# Fitting a nanobody to a bacterial TIGR02647 family protein

A leucine at the end of a helix lies at the center of this site on the target, a bacterial TIGR02647 family protein. The binder, a 114-residue nanobody, surrounds it with side chains from its CDR1 and CDR2 loops. All structures and outcomes here are computed predictions, untested by experiment.

Target sequence: MAFNADLVAELEILLLFNLDNGQEGLKIHHDAASSAVAAAGRLHDKGLITLPDGGYLTRLGHEAAEHAQSLKTILTTGKAL

Starting nanobody: QVQLVESGGGLVQAEGSLRLSCLVSGDFSNYIQMGWYRQAPGKQREFVARISFLGLTDYADSVRGRFTISKDNSKKTLYLQMGSLQPEDTAVYYCRLNSGGTYWGQGTQVTVSS

A model of the two together, with the target as the first chain:
Amino acid sequence: MAFNADLVAELEILLLFNLDNGQEGLKIHHDAASSAVAAAGRLHDKGLITLPDGGYLTRLGHEAAEHAQSLKTILTTGKAL
Amino acid sequence: QVQLVESGGGLVQAEGSLRLSCLVSGDFSNYIQMGWYRQAPGKQREFVARISFLGLTDYADSVRGRFTISKDNSKKTLYLQMGSLQPEDTAVYYCRLNSGGTYWGQGTQVTVSS
Repeated sequence: MAFNADLVAELEILLLFNLDNGQEGLKIHHDAASSAVAAAGRLHDKGLITLPDGGYLTRLGHEAAEHAQSLKTILTTGKAL
Repeated sequence: QVQLVESGGGLVQAEGSLRLSCLVSGDFSNYIQMGWYRQAPGKQREFVARISFLGLTDYADSVRGRFTISKDNSKKTLYLQMGSLQPEDTAVYYCRLNSGGTYWGQGTQVTVSS
């Protein structure tokens, strides 16, 4: 399946970032759902976020988050950003 | 277009509780994330809490453990349950919605007296 549960968990985290203010960052607390904690680790291993539990988007992470938010909008509304 | 209306603010004594609501109205059925921000006099607007469409939450360190963000998608309403309130929580609280564009409410005043 092209979007397995692990990729969906990673997309969910990317969707949480505030793209209007890159200085807000994000932190997945250690007592969050285990799937979210693990997904943050995978995003960090891929170089998409600056810390294993969140931090800030890297340049590649920002591209991924923009695509994720745009794709979510298109699929749910039939309209582009 | 989307409109956000906050309610539930007011005056409360320290250690008290309040529940804020944000009603989303207009031509909206889905969103990427929603959140609460606040602005105290003389300060910049700051992040308080956010929630994704599927329920993943994130909180500012200053409110974690005291505040709880939640939502009811069927009522198109976002909530912020605020407990153990302190005078430094005094601010105008704003609802924010990202649905492919960013929308803000007009804010609701929360005042915590000692």

Numbering is sequential along each chain and follows no antibody scheme. The central leucine is target Leu16, preceded in its helix by Glu12 and followed by a loop bearing Asn18, Asp20 and Glu24. Another target helix presents Gln69, Lys72 and Thr76, then runs into the C-terminal tail.

Each variant is made from, and compared with, the reference: the best design so far, initially the starting nanobody. Replacements are always in the binder.

## CDR1, CDR2 and the target helices

With p.Asn30Ile in CDR1, the binder is predicted to grip the target far worse. Binder Asn30 rests against target Thr76, whereas the isoleucine variant cannot be placed reliably, so its contacts are unknown. A branched hydrocarbon may suit this polar spot less well than an amide. Asn30 stays.

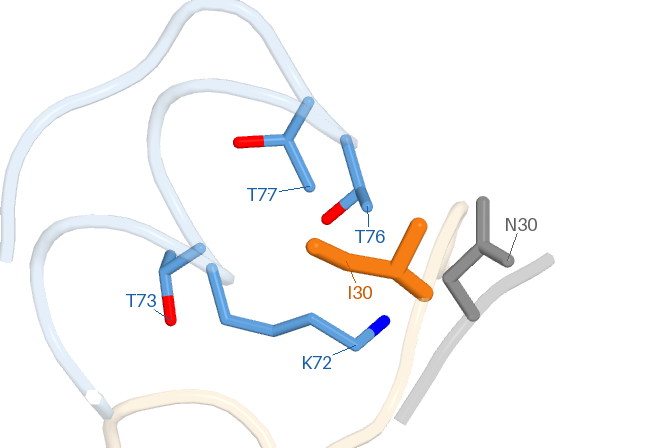
The p.Asn30Ile variant is laid onto the reference pose, with the old side chain gray, the new one orange, and target Lys72, Thr73, Thr76 and Thr77 blue. The close-ups each come from a single predicted structure, whose polar contacts are dashed; the description keeps to bonds found in a majority of the models.

The variant combining p.Leu56Ile and p.Asp58Gly in CDR2 shows poorer predicted binding. Binder Leu56 lies against target Ile13, Leu16 and Ile28; isoleucine gives up Ile28 and meets Glu12 and Ala36. Binder Asp58 leans on target Leu26, which glycine only grazes. Elsewhere, binder Arg50 gains a salt bridge to target Glu24, but hydrogen bonds to target Gly25 and Gln69 disappear. Either replacement could be responsible, and neither is kept.

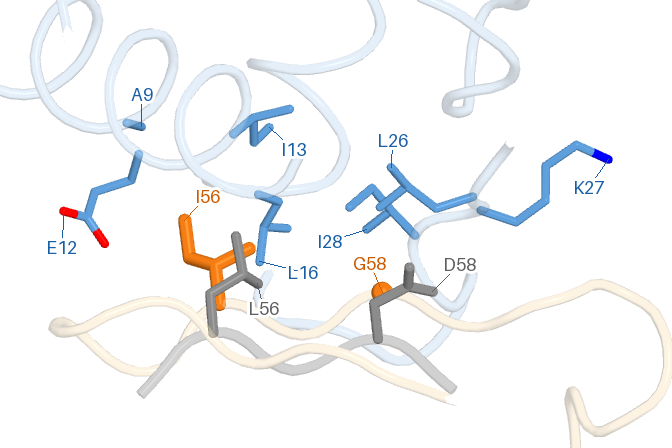
Replacements p.Leu56Ile and p.Asp58Gly appear with target Glu12, Ile13, Leu16, Leu26 and Ile28.

After p.Gln33Asn in CDR1 and p.Gly100Arg in CDR3, the modelled interface is plausibly more stable. Binder Gln33 hydrogen-bonds to the target backbone at Leu15, Leu16 and Phe17, while the shorter asparagine retains the Leu15 bond. Binder Gly100 hardly reaches the target, but arginine stretches along target Thr73, Thr77, Lys79 and Leu81, perhaps burying enough surface to offset the like charge of Lys79. The backbone of binder Tyr31 also gains a hydrogen bond to target Lys72, and binder Arg50 pairs with target Glu24. This variant cannot apportion the credit, and both replacements enter the reference.

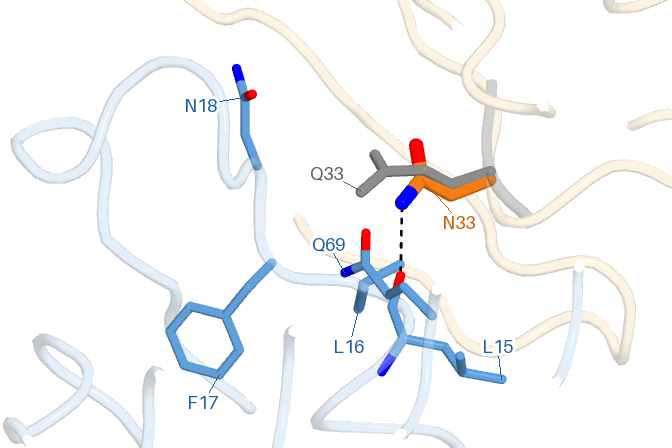
Replacement p.Gln33Asn is shown with target Leu15, Leu16, Phe17, Asn18 and Gln69.

Together, p.Ser52Ala and p.Asp58Gly in CDR2 are computed to be strongly unfavorable for binding. Alanine still touches target Leu16 but lacks the hydroxyl through which binder Ser52 bonds to target Glu12. Glycine forfeits the hydrogen bond that binder Asp58 now makes to the backbone of target Lys27. These polar losses probably contribute, in unknown shares. The reference stands.

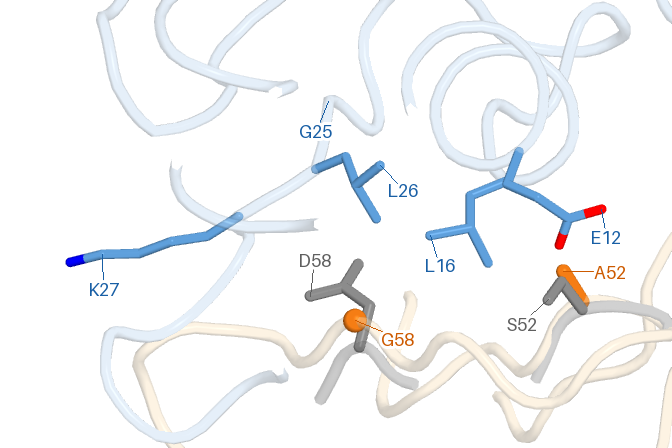
Replacements p.Ser52Ala and p.Asp58Gly appear with target Glu12, Leu16, Gly25, Leu26 and Lys27.

## CDR3 and target Asp20

The CDR3 replacement p.Thr102Tyr is expected to weaken binding. Binder Thr102 hydrogen-bonds to target Asp20, whereas tyrosine merely lies against it, and the salt bridge from binder Arg96 to that aspartate is lost too. The bulky ring seems to disturb the polar partners around the carboxylate, so threonine is retained.

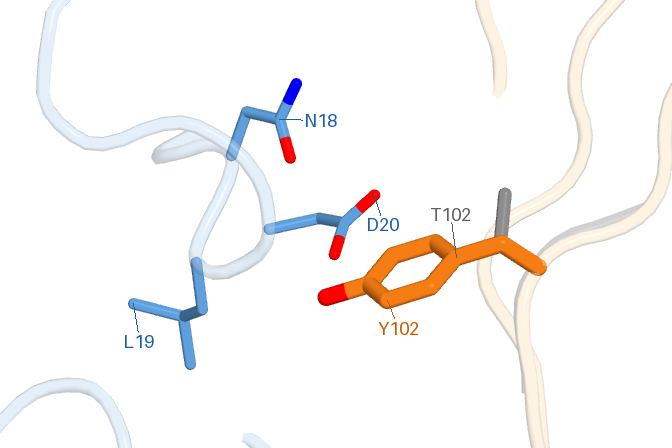
Replacement p.Thr102Tyr is shown with target Asn18, Leu19 and Asp20.

## Around the turn of CDR2

Per the model, p.Leu56Gln probably lowers affinity for the target sharply. In the reference, binder Leu56 nestles among target Glu12, Ile13, Leu16 and Ile28. No dependable pose emerges for the variant, but an amide would presumably shed water in this largely hydrophobic patch without finding good hydrogen-bond partners. Leucine stays.

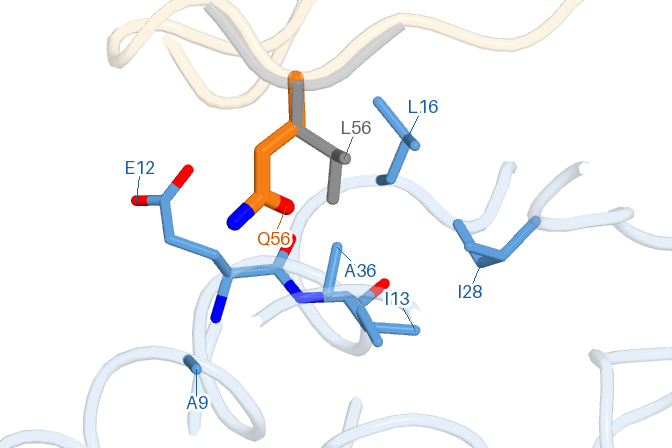
The p.Leu56Gln variant is laid onto the reference pose beside target Glu12, Ile13, Leu16 and Ile28.

With p.Phe53Val in CDR2 and p.Gly101Ser in CDR3, the binder's predicted grip is about the same. The ring of binder Phe53 lies against target Lys72, which the smaller valine scarcely reaches. Neither glycine nor serine at binder position 101 makes a lasting contact. The aromatic contact therefore appears to add little, and neither replacement is adopted.

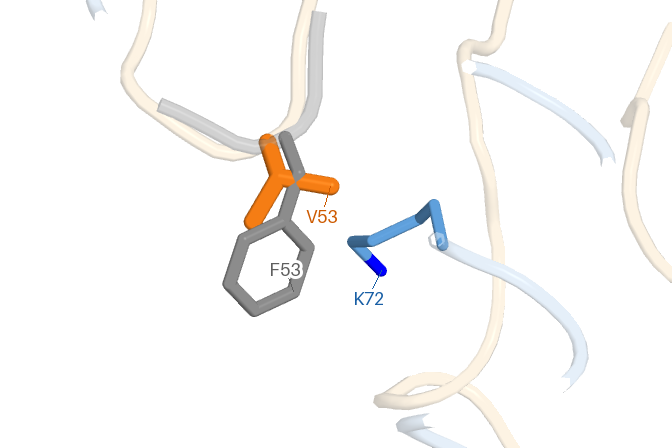
Replacement p.Phe53Val is shown with target Lys72.

The p.Thr57Gly variant shows poorer computed binding and is set aside. Binder position 57 has no persistent target contact before or after, and neighboring Leu56 even gains one with target Ala36, so contacts do not explain the result. Glycine may make this stretch of CDR2 too flexible.

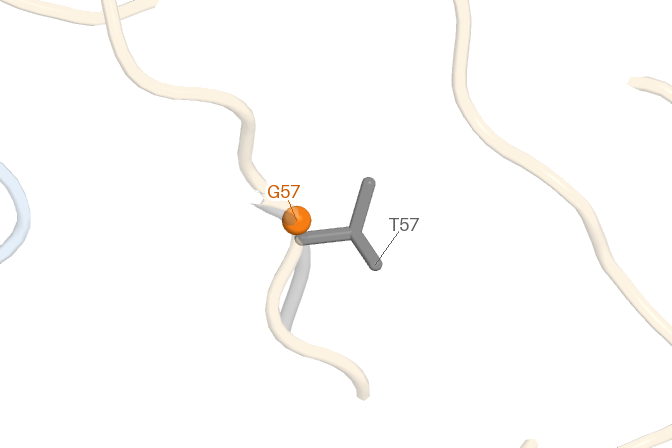
Replacement p.Thr57Gly is shown with no target residue close enough to draw.

The predicted interface after p.Phe53Glu is plausibly more stable. Where phenylalanine simply rests on target Lys72, glutamate forms a salt bridge with it. Since the valine-bearing variant makes no clear difference, the gain likely comes from complementary charge more than from removing the ring. Binder Glu53 joins the reference.

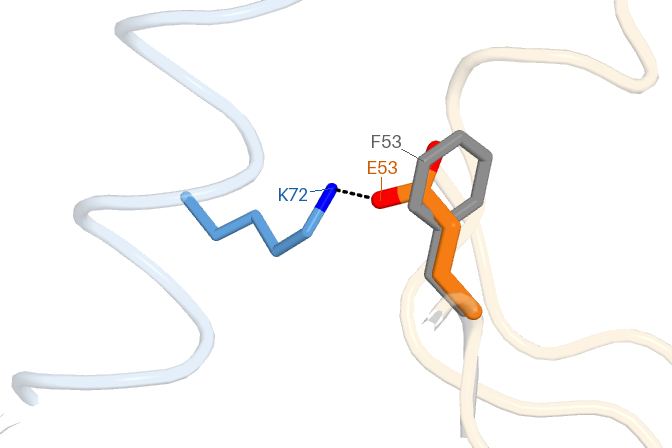
Replacement p.Phe53Glu is shown with target Lys72.

The pairing of p.Leu56Ile with p.Arg100His is unfavorable for binding in the model. Binder Ile56 reaches target Ala36 but loses Ile13 and Ile28. In CDR3, histidine preserves the contact with target Lys79 and the hydrogen bond that arginine makes in this reference to the backbone of target Ala80, but loses target Thr73. Altered branching and shorter reach could each matter, and both replacements are dropped.

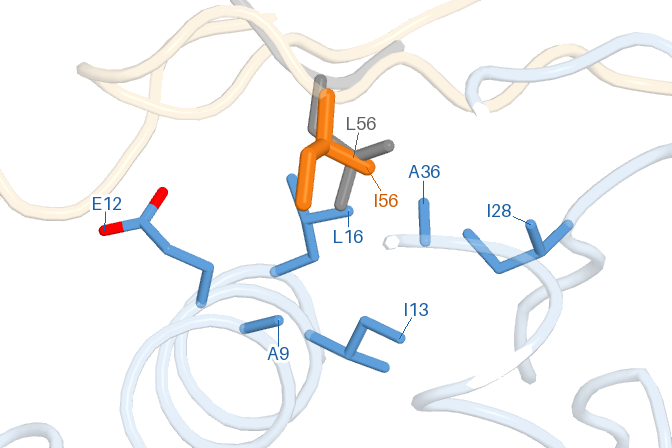
Replacement p.Leu56Ile appears with target Glu12, Ile13, Leu16, Ile28 and Ala36.

## The bases of CDR2 and CDR3

At the start of CDR2, p.Arg50Lys is expected to improve binding greatly. Like arginine, lysine touches target Leu16, hydrogen-bonds to the target backbone at Leu16 and Gly25, and forms a salt bridge with target Glu24. Binder Ser52 loses its contact with Leu16, which hardly accounts for so large a gain. Perhaps a compact ammonium group fits among these oxygens better than a broad guanidinium. This variant becomes the reference.

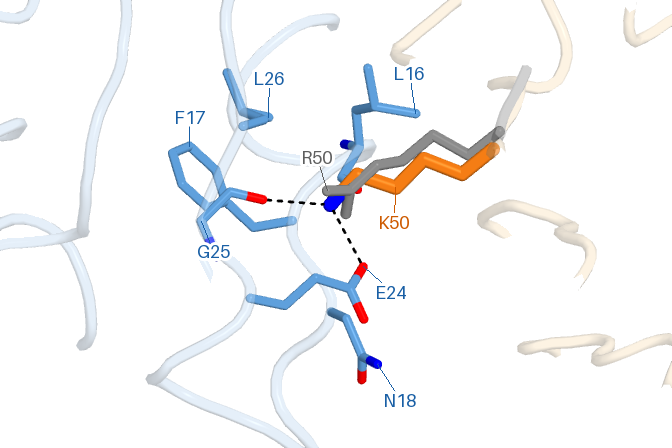
Replacement p.Arg50Lys is shown with target Leu16, Asn18, Glu24 and Gly25.

According to the model, the adjacent p.Ile51Thr probably does not alter affinity. Either residue only brushes target Leu16, although binder Asn33 settles against that leucine in the variant. Position 51 seems too peripheral to the contact surface for the added polarity to matter. The reference keeps isoleucine.

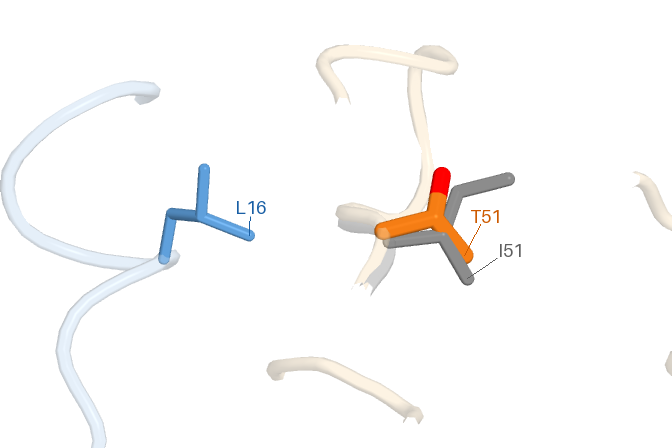
Replacement p.Ile51Thr is shown with target Leu16.

With p.Arg96Leu in CDR3, the binder is predicted to hold the target far less well. Binder Arg96 hydrogen-bonds to target Asn18 and forms a salt bridge with target Asp20. Leucine, shorter and uncharged, makes no sustained contact, and a new one between binder Asn30 and target Thr77 apparently cannot compensate. Arginine remains.

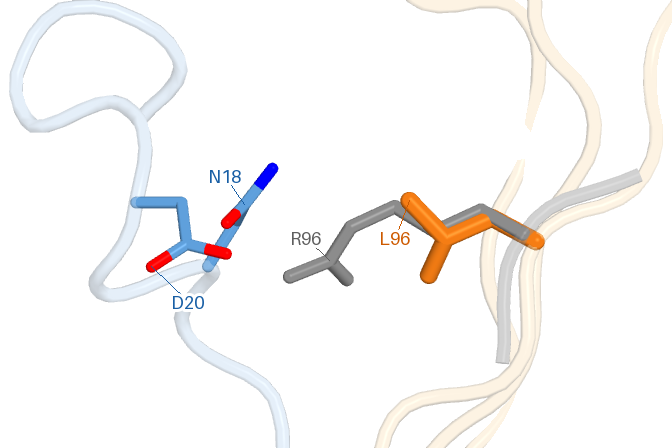
Replacement p.Arg96Leu is shown with target Asn18 and Asp20.

## The flank of CDR2

The p.Thr57Lys variant shows essentially unchanged binding in the prediction. Binder Thr57 now just skims target Leu16, and lysine adds only a glancing approach to target Lys27. The new charge probably lies too far out to help or hinder, and it is not carried forward.

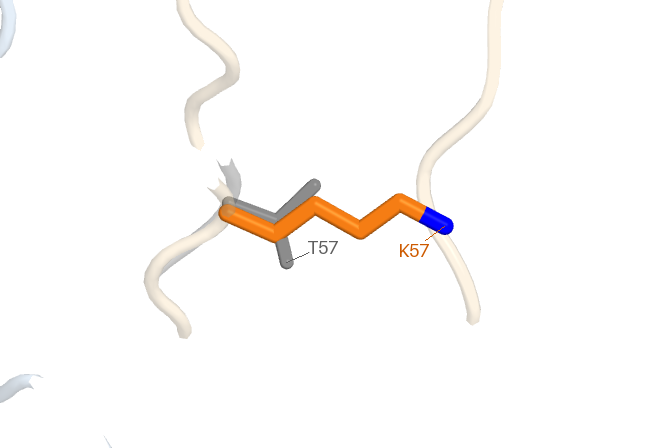
Replacement p.Thr57Lys appears with no target residue near enough to draw.

After p.Thr57Ile, the modelled interface is plausibly as stable as before, and the reference is unchanged. Isoleucine, like threonine, only grazes target Leu16. Polar, charged and hydrophobic side chains thus all serve here while glycine fares worse, which suggests a role in steadying the binder's backbone.

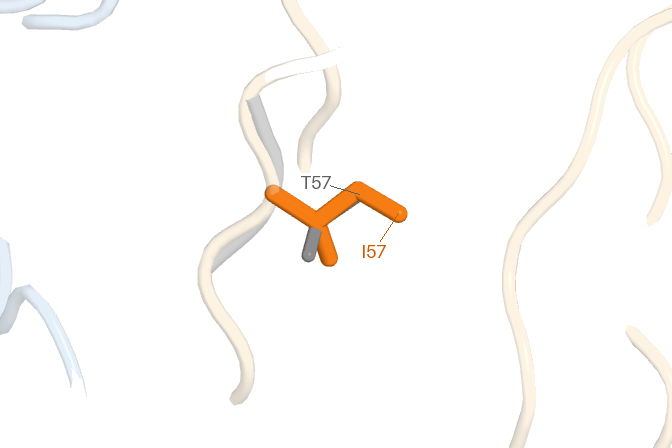
Replacement p.Thr57Ile is drawn without target residues, none being close enough.

## The target's loop and tail

Reverting to starting residues with p.Lys50Arg and p.Arg100Gly is predicted to be highly unfavorable for binding. Binder Arg50 keeps the lysine's partners and adds target Leu26. Binder Gly100 gives up the close fit along target Thr73, Thr77 and Lys79, and the backbone bond from binder Tyr31 to target Lys72 vanishes. Undoing the lysine could alone cause a large drop, so the cost of the glycine is uncertain. Neither reversion is kept.

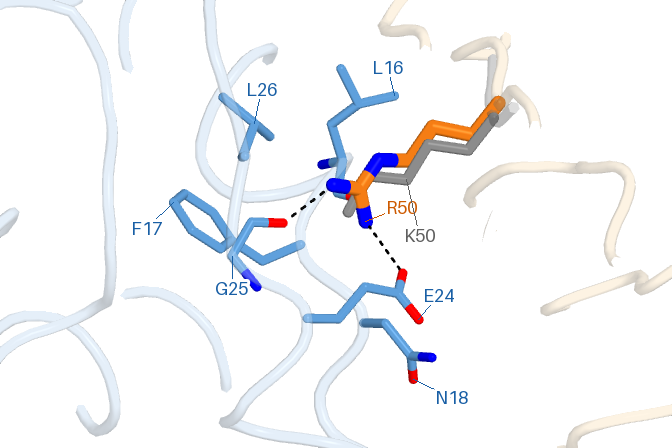
Replacement p.Lys50Arg is shown with target Leu16, Glu24, Gly25 and Leu26.

Combining p.Asp58Asn with p.Arg100Tyr is expected to weaken binding. Binder Asn58 preserves the aspartate's contact with target Leu26 and its hydrogen bond to the backbone of target Lys27. Binder Tyr100 still meets target Lys79 but loses Thr73 and Thr77. That smaller footprint is a possible cause, though removing the charge at binder position 58 may also count. The reference stands.

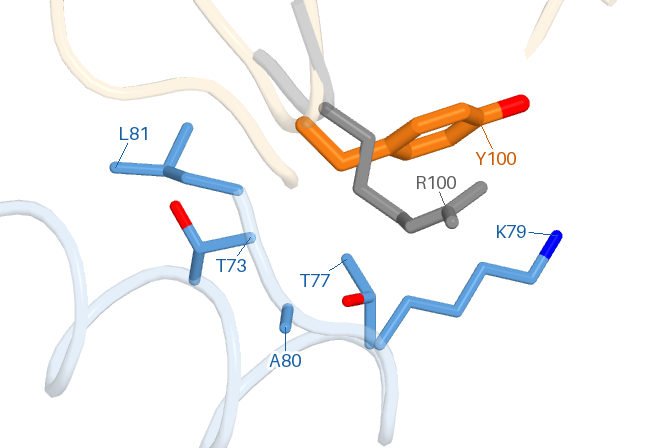
Replacement p.Arg100Tyr appears with target Thr73, Thr77, Lys79, Ala80 and Leu81.

Per the model, the CDR1 reversion p.Asn33Gln probably leaves affinity as it is. Binder Asn33 now bonds to the target backbone at Leu15 and Phe17; glutamine also bonds to and rests on Leu16, without evident benefit. This suggests that p.Gly100Arg supplies the gain seen alongside p.Gln33Asn, although the surrounding sequence differs. Asparagine is retained.

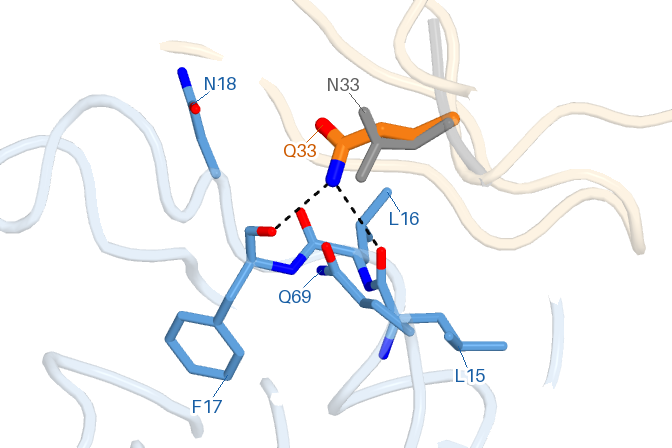
Replacement p.Asn33Gln is shown with target Leu15, Leu16, Phe17, Asn18 and Gln69.

## The whole interface

The best design carries p.Gln33Asn, p.Arg50Lys, p.Phe53Glu and p.Gly100Arg. It is predicted to bind far better than the starting nanobody, and its interface is modelled with confidence.

Final nanobody: QVQLVESGGGLVQAEGSLRLSCLVSGDFSNYINMGWYRQAPGKQREFVAKISELGLTDYADSVRGRFTISKDNSKKTLYLQMGSLQPEDTAVYYCRLNSRGTYWGQGTQVTVSS

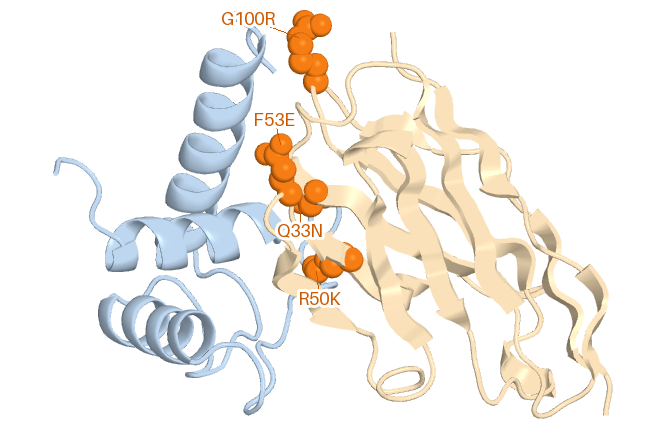
The final complex shows the target in pale blue and the binder in pale orange, with side chains that differ from the start as orange spheres.

The predictions favor a binder that combines hydrophobic contact around target Leu16 with complementary charges nearby. Leucine at binder position 56 covers target Ile13, Leu16 and Ile28. Lysine at 50, preferred over arginine, pairs with target Glu24, glutamate at 53 with target Lys72, and arginine at 96 with target Asp20. A long arginine at 100 appears useful along the target's helix end and tail, though it is never changed alone.

Small polar side chains complete the favored binder surface: Asn30, Thr102 and, on the evidence of paired replacements only, Ser52 and Asp58. Either amide serves at 33, and 57 accepts varied side chains. The predictions argue against glycine at 57, glutamine at 56, and trading the polar groups at 30, 96 or 102 for hydrophobic or aromatic bulk. Isoleucine at 56 and glycine at 58 also deserve caution, since every variant carrying either is predicted to bind less well.